# A nanobody against a recombinase family protein

The starting design was a nanobody (VHH) seated against a patch of helices and loops on a recombinase family protein from Actinomycetota. All structures and outcomes here came from computed models of the complex, and none was measured.

Target sequence: MKPLMYGYVRVADEAQDDEINQTEGALRSFADTEGYCYATTFYEHQSGSHAAFEELTEELQRADAHYVVVLSLDHVSRHPLLRSHMLRRLEAHANALVLTVEP

Starting nanobody: QWQLVESGGGLVQAGGSLRLSCTASGFILEDYLNAWYRQTAGNEREWVAFILDGRYLDYAKSVKGRFTISRDNAKNTVYLQMNSLKPEDTAVYYCATGDPYLNDDEGDYYWGQGTPVTVSS

A model of the two together, with the target as the first chain:
């Protein structure tokens, strides 16, 4: 049984649908290649928001899922303290890890 | 023009409490990450706490459980409630504000002028 994997994408205000679709495609392709069952993508649309990250955390708890994929950790946050906090929060509340497509 | 004004510092006995305030003018604190740092003579500034919203906040290990950061959006003010103070908490405390999605360096933050805190034995 392949483990579930959820995507998380922070969408820039001026991002076009093609860019968003390409990003999601990269996440799904990563999951497929690495042996995960891709469940769905959470999109963070508002600059400065983490509402979708909170919804993702709740979904991971509900589904007993432990894997999230992002293009890069900048999608979580570019701010080192906030990024570290968000990663620790995900680990503490859902026992989940964030994997990156790009190194 | 943006301003951050800190207040509430002073001299307090070990085990005592202080509440620091930082009031912003010219911009809305709620739109940014708000943080407290502290600095002792001859040392680099040390991060103490940040708040982005009520669920996204954190503390340095040395103050966790003793200090509480909060924000009153109606007053455009961020607070640091400091309880169970120790002599090692003696420092100048700085309020700082930055955009967590544009700035990846604490040096790009907007800073207050600092409020000194002295905790005596």
């Amino acid at each position: 049984m392949k483990p579930l994997m959820y995507g998380y994408v922070r969408v820039a205000d001026e991002a076009q649908d093609d860019e968003i679709n390409q990003t999601e495609g990269a996440l799904r392709s990563f999951a497929d290649t690495e042996g995960y069952c891709y469940a769905t993508t959470f999109y963070e649309h508002q600059s400065g928001s983490h509402a979708a990250f909170e919804e993702l955390t709740e979904e991971l708890q509900r589904a007993d899922a432990h894997y999230v994929v992002v293009l890069s950790l900048d999608h979580v946050s570019r701010h080192p303290l906030l990024r570290s906090h968000m990663l620790r929060r995900l680990e503490a509340h859902a026992n989940a890890l964030v994997l990156t497509v790009e190194p | 023009q943006w301003q951050l004004v800190e207040s509430g510092g002073g001299l307090v006995q070990a085990g005592g409490s202080l509440r620091l305030s930082c009031t912003a003018s010219g911009f809305i604190l709620e739109d940014y990450l708000n943080a407290w740092y502290r600095q002792t003579a001859g040392n680099e500034r040390e991060w103490v706490a940040f708040i982005l919203d009520g669920r996204y906040l954190d503390y340095a290990k040395s103050v966790k459980g003793r200090f509480t950061i909060s924000r009153d959006n109606a007053k455009n003010t961020v607070y640091l409630q400091m309880n169970s103070l120790k002599p090692e908490d003696t420092a100048v405390y700085y309020c700082a504000t930055g955009d967590p999605y544009l700035n990846d360096d604490e040096g790009d933050y907007y800073w207050g002028q600092g409020t000194p805190v002295t905790v005596s034995s």

Residues are numbered sequentially along each chain, without an antibody scheme. CDR2 covered the helical surface, with binder F50 against target L81, L82 and H85, and binder Y56 spanning target H50, E54, L82, H85, M86 and R89. Binder R55 and D58 formed salt bridges to target E54 and R88, respectively. CDR3, joined by L33 of CDR1, met the target loop carrying R78 and H79.

## The salt bridges and their neighbours

The mutant D58->E/D104->T ranked about the same as the start and was not kept. In CDR2, the longer glutamate held the salt bridge to target R88 and added a hydrogen bond to target H85. In CDR3, threonine gave up a salt bridge to target R78 and rested against it instead. A gain and a loss may have cancelled, or neither mattered much.

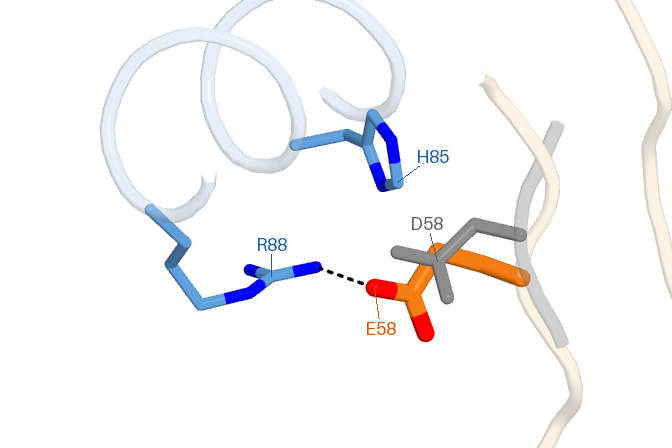
Binder D58->E, with the old side chain in gray, the new one in orange, and target H85 and R88 in blue. These views use one predicted model apiece and draw its polar contacts as dashes; a bond that most other predictions lack is treated as absent in the text.

R55->G/Y56->F/P100->I was a poorer predicted binder, and could not be placed reliably on the target. Glycine removed the charge that paired with target E54, and phenylalanine lacked the hydroxyl of Y56. Isoleucine replaced a CDR3 proline whose backbone had bonded to that of target H79. Adding a glycine and removing a proline may also have loosened both loops.

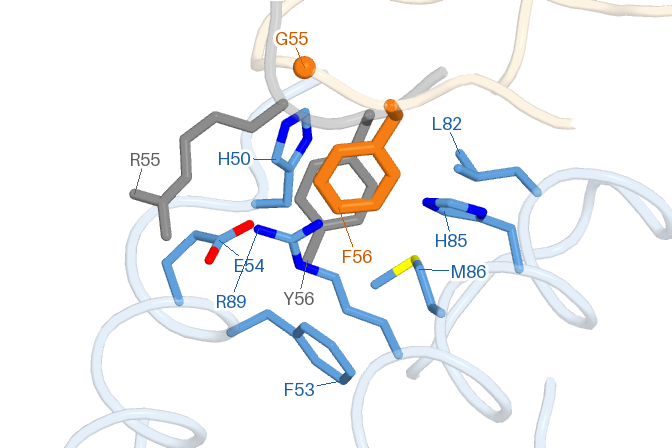
Binder Y56->F and R55->G beside target H50, E54, L82, H85 and R89.

## Around target H79 and the adjoining leucines

With G98->S, predicted affinity rose, and this became the best design so far. The CDR3 glycine had made no steady contact, whereas the serine hydrogen-bonded to target H79. A small hydroxyl side chain seemed able to reach the histidine without displacing binder L33 and Y109, which already lay against it.

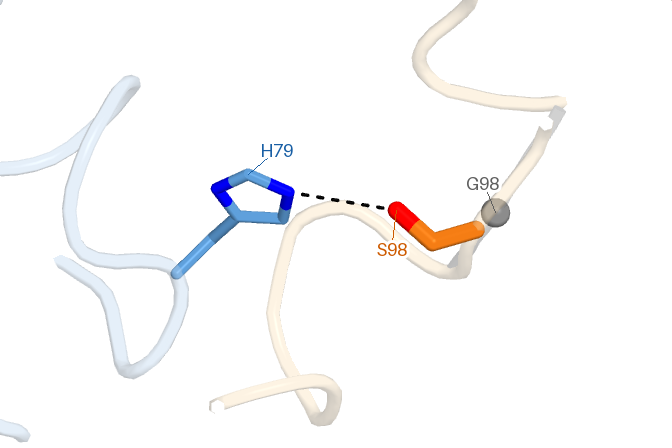
Binder G98->S beside target H79.

F50->N/Y109->R ranked far worse than the S98 design and gave no dependable binding mode. Asparagine is small and polar, probably a poor substitute for a ring covering target L81, L82 and H85. In CDR3, arginine replaced the tyrosine that had hydrogen-bonded to target H79, bringing positive charge toward a loop that already carried R78. Either change could have been responsible.

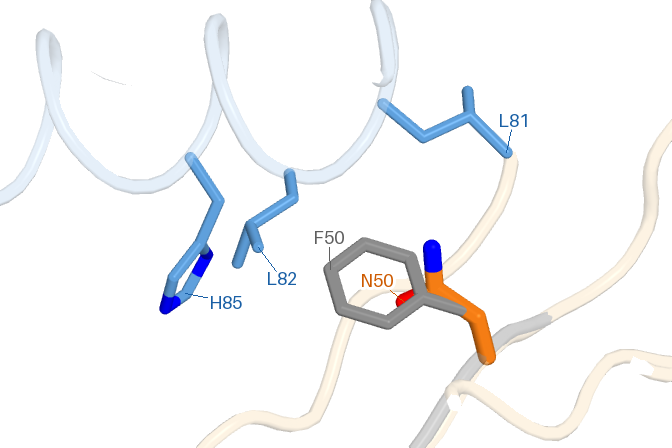
Binder F50->N, laid onto the earlier design's pose, with target L81, L82 and H85.

Predicted affinity fell sharply for L33->H/D99->T/P100->T, whose position on the target was uncertain. Binder L33 had leaned on target H79, binder D99 had grazed it, and the backbone of binder P100 had bonded to target S77. A polar ring in place of leucine, or a CDR3 freed from proline's constraint, could have spoiled the fit around this loop.

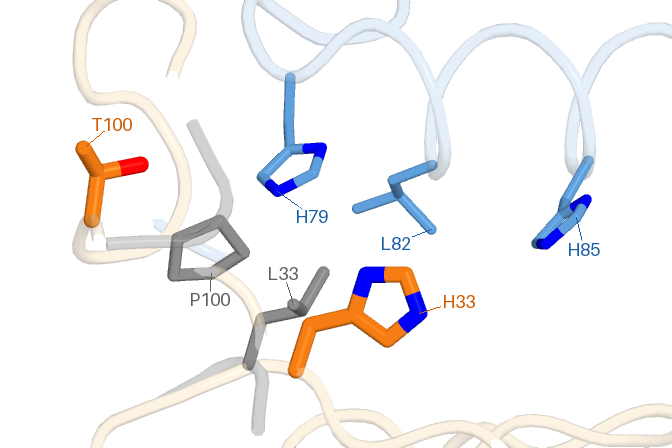
Binder L33->H and P100->T with target H79, L82 and H85.

L33->I/F50->Y was a far poorer predicted binder, with no convincing docked arrangement. Isoleucine moved the branch point of the side chain touching target H79, and tyrosine added a hydroxyl to the ring facing target L81, L82 and H85. So large a loss from such modest chemistry suggested a tight fit at one or both sites.

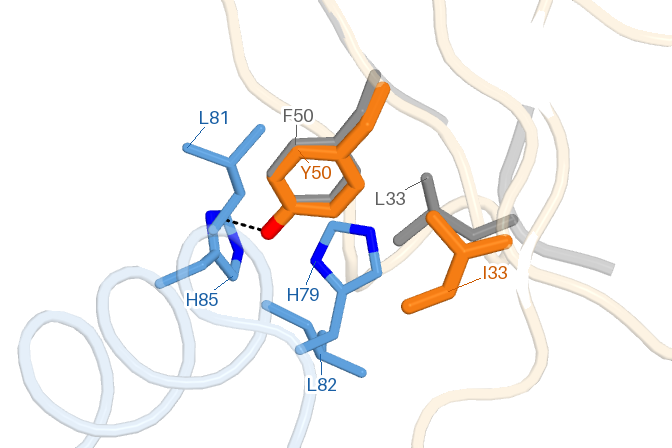
Binder F50->Y and L33->I with target H79, L81, L82 and H85.

## Target arginines R88 and R78

On its own, D58->N ranked worse, and the complex was no longer modelled with confidence. In the best design so far, the aspartate had a hydrogen bond to target H85 and a salt bridge to target R88. Asparagine has nearly the same shape but is neutral, which pointed to the negative charge as the useful feature.

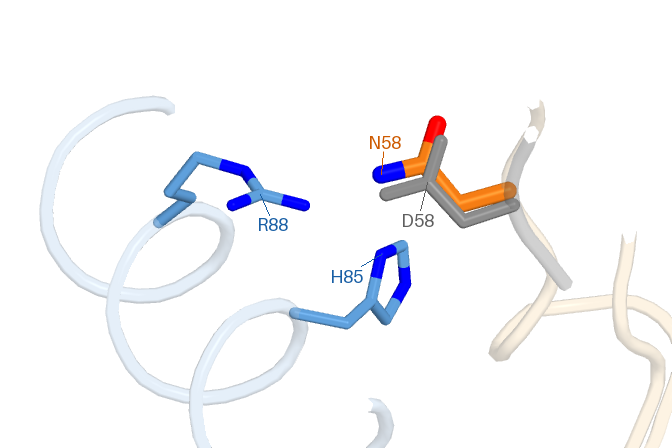
Binder D58->N beside target H85 and R88.

L102->E left predicted affinity about where it was, so the leucine stayed. This CDR3 residue had only brushed target R78. The glutamate formed no salt bridge in this model and lay near target D13, another acid, so it apparently had little to offer in that orientation.

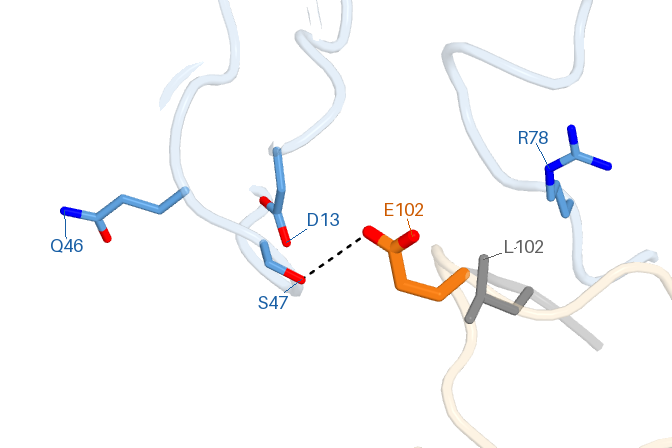
Binder L102->E with target D13, Q46, S47 and R78.

D58->E/N103->S/D104->T ranked better, and all three mutations were carried forward with S98. Binder E58 preserved the bonds to target H85 and R88. In CDR3, S103 lightly touched target R78, H79 and P80, where asparagine had reached only R78, and T104 settled against R78, which aspartate had by then merely skimmed. Two of these mutations had been neutral together earlier, so the difference could have come from S103 or from the S98 background.

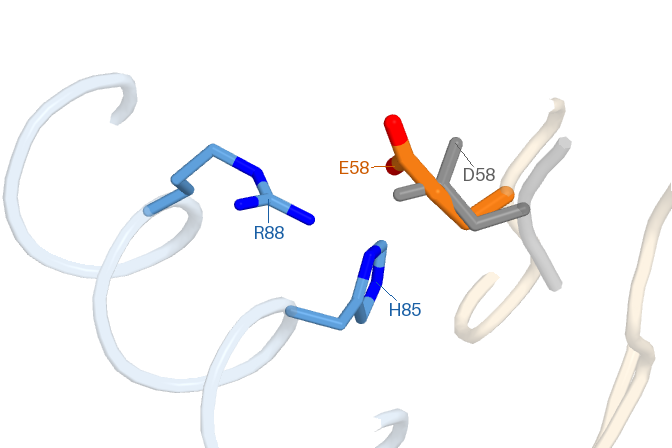
Binder D58->E beside target H85 and R88.

E58->D/G107->E ranked level with this new best design and was set aside. The shorter acid still engaged target H85 and R88, while CDR3 position 107 made no lasting contact as either glycine or glutamate.

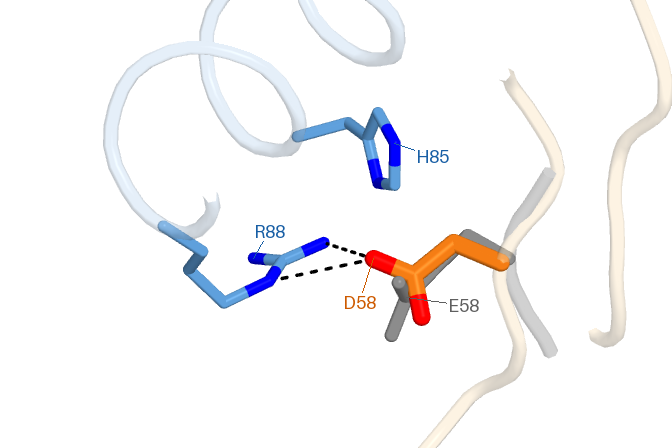
Binder E58->D with target H85 and R88.

For G54->E/S103->N/T104->D, predicted affinity fell. Restoring the original CDR3 pair reduced the threonine's packing against target R78 to a glancing contact, and position 103 no longer reached target P80. Binder position 54, in CDR2, had no steady contact before or after. Looser CDR3 packing was a plausible cause, but its effect could not be separated from the loss of the glycine.

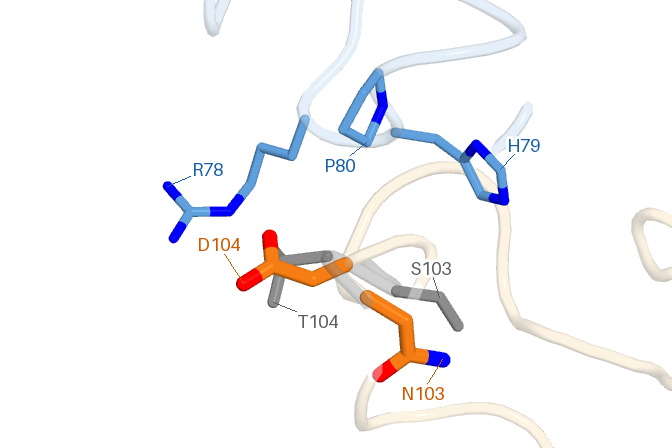
Binder S103->N and T104->D with target R78, H79 and P80.

## The helical face under CDR2

R55->E/Y56->V/Y101->N ranked far worse and yielded no trustworthy placement. The charge reversal put an acid where binder R55 had paired with target E54. Valine could hardly cover the broad footprint of binder Y56, or replace its hydrogen bond to that same glutamate. Asparagine removed the CDR3 ring lying against target R10, S49, S77 and L82. Any of these losses could have contributed.

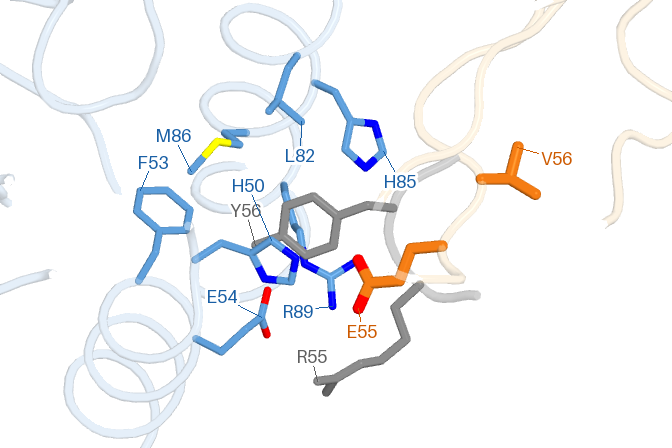
Binder Y56->V and R55->E, laid onto the earlier design's pose, with target H50, E54, L82, M86 and R89.

E58->D alone was about as good a predicted binder as the best design so far, which retained E58. Aspartate kept the hydrogen bond to target H85 and the salt bridge to target R88, although binder D53 lost its bond to target H50. Taken with the asparagine mutant, this suggested that charge mattered more than length at position 58.

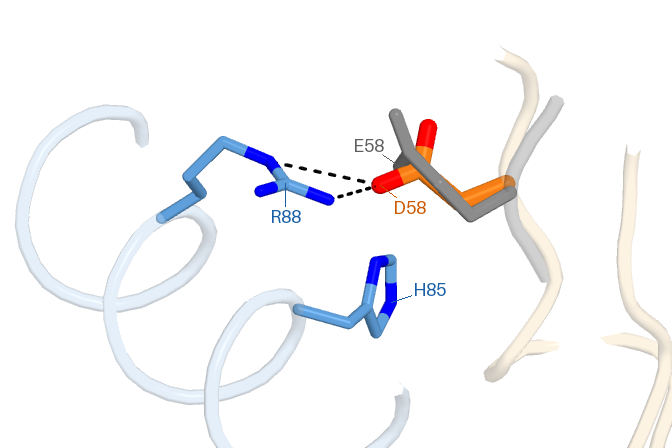
Binder E58->D next to target H85 and R88.

With L52->D/Y56->F/Y101->V, predicted affinity fell steeply and no clear binding mode emerged. Binder L52 had rested on target L82, where burying an aspartate would probably be costly. Phenylalanine could not hydrogen-bond to target E54 as Y56 had, and valine offered much less surface than Y101. All three original residues touched target L82, so the mutant may have disturbed one hydrophobic patch from several sides.

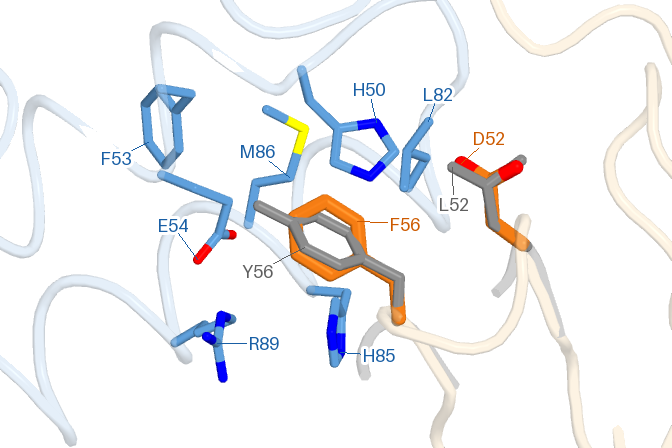
Binder Y56->F and L52->D with target H50, E54, L82, H85 and M86.

## The rim and the target's R78–H79 loop

I28->T/L102->E was a better predicted binder and became the best design so far. Position 28 in CDR1 had no steady contact in either form. Binder L102 had likewise been unengaged, but E102 formed a salt bridge with target R78. The same mutation had been neutral earlier, and perhaps S103 and T104 now helped orient it, with the acid at 104 gone. The bridge was the more visible explanation, though a contribution from T28 could not be excluded.

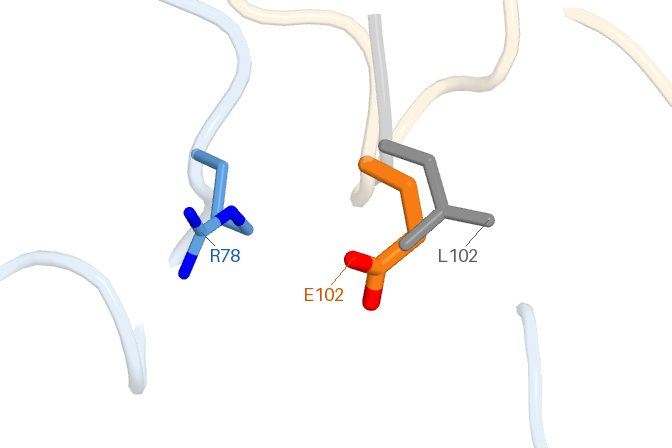
Binder L102->E beside target R78.

E30->S made no appreciable difference to the ranking and was not adopted. Neither side chain at this CDR1 position engaged the target, consistent with a site outside the interface.

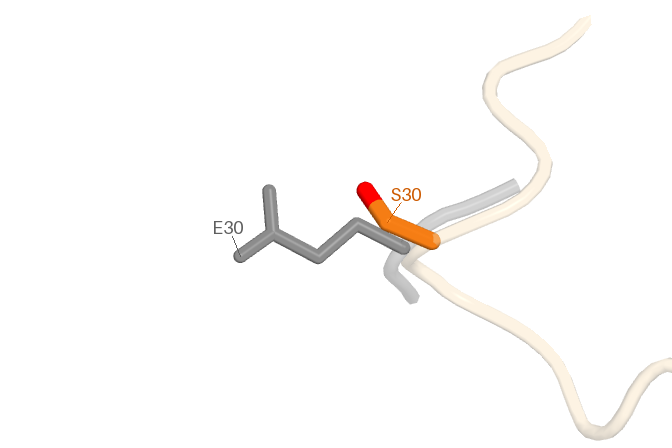
Binder E30->S, with no target residue close enough to be drawn.

G54->E by itself ranked worse. Neither residue made steady contact with the target, so the contacts did not explain the result. Glycine may have allowed a CDR2 turn that glutamate strained. This mutation could therefore also have accounted for the earlier loss with G54->E/S103->N/T104->D.

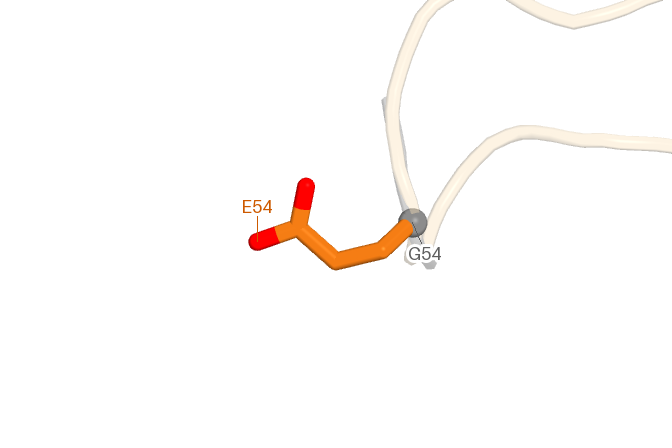
Binder G54->E, with no target residue near enough to be shown.

S98->T was a far poorer predicted binder. Threonine kept a hydroxyl but lost the hydrogen bond to target H79, scarcely touching it. Contacts shifted elsewhere too: binder Y56 left target L82, while binder L33, L52 and Y101 picked up target L82, H50 and M86, respectively. The extra methyl group probably did not fit and nudged the nanobody into a less favorable seat.

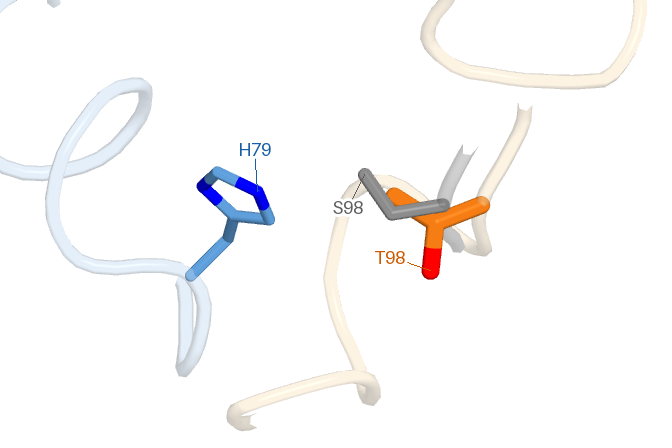
Binder S98->T beside target H79.

## The whole interface

The best design overall was I28->T/D58->E/G98->S/L102->E/N103->S/D104->T. It ranked far better than the start, and its interface was predicted with moderate confidence.

Final nanobody: QWQLVESGGGLVQAGGSLRLSCTASGFTLEDYLNAWYRQTAGNEREWVAFILDGRYLEYAKSVKGRFTISRDNAKNTVYLQMNSLKPEDTAVYYCATSDPYESTDEGDYYWGQGTPVTVSS

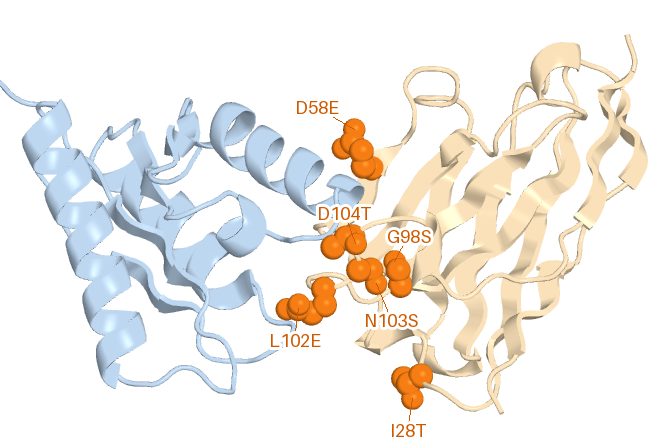
The final complex, with the target in pale blue, the binder in pale orange, and side chains that differ from the start as orange spheres.

On the target's helical face, the predictions favored hydrophobic cover for L81, L82 and H85, supplied by binder W47, F50, L52, Y56 and Y101. Beside that patch, they favored an acid of either length at binder 58, facing target R88, and the best designs kept binder R55 opposite target E54. Support for R55 and the hydrophobic residues came from contacts and combined mutants, and framework W47 was never varied.

At the target's loop, the models preferred serine at binder 98, small and able to hydrogen-bond to H79, with binder L33 and Y109 alongside. Target R78 was best met by binder E102 and T104, while the backbone of S103 between them bonded to target H79.

The predictions argued against a neutral amide at binder 58, a branched threonine at 98, and glutamate in place of G54. They also disfavored combinations that shrank the aromatic side chains, made the hydrophobic contacts more polar, or replaced binder P100.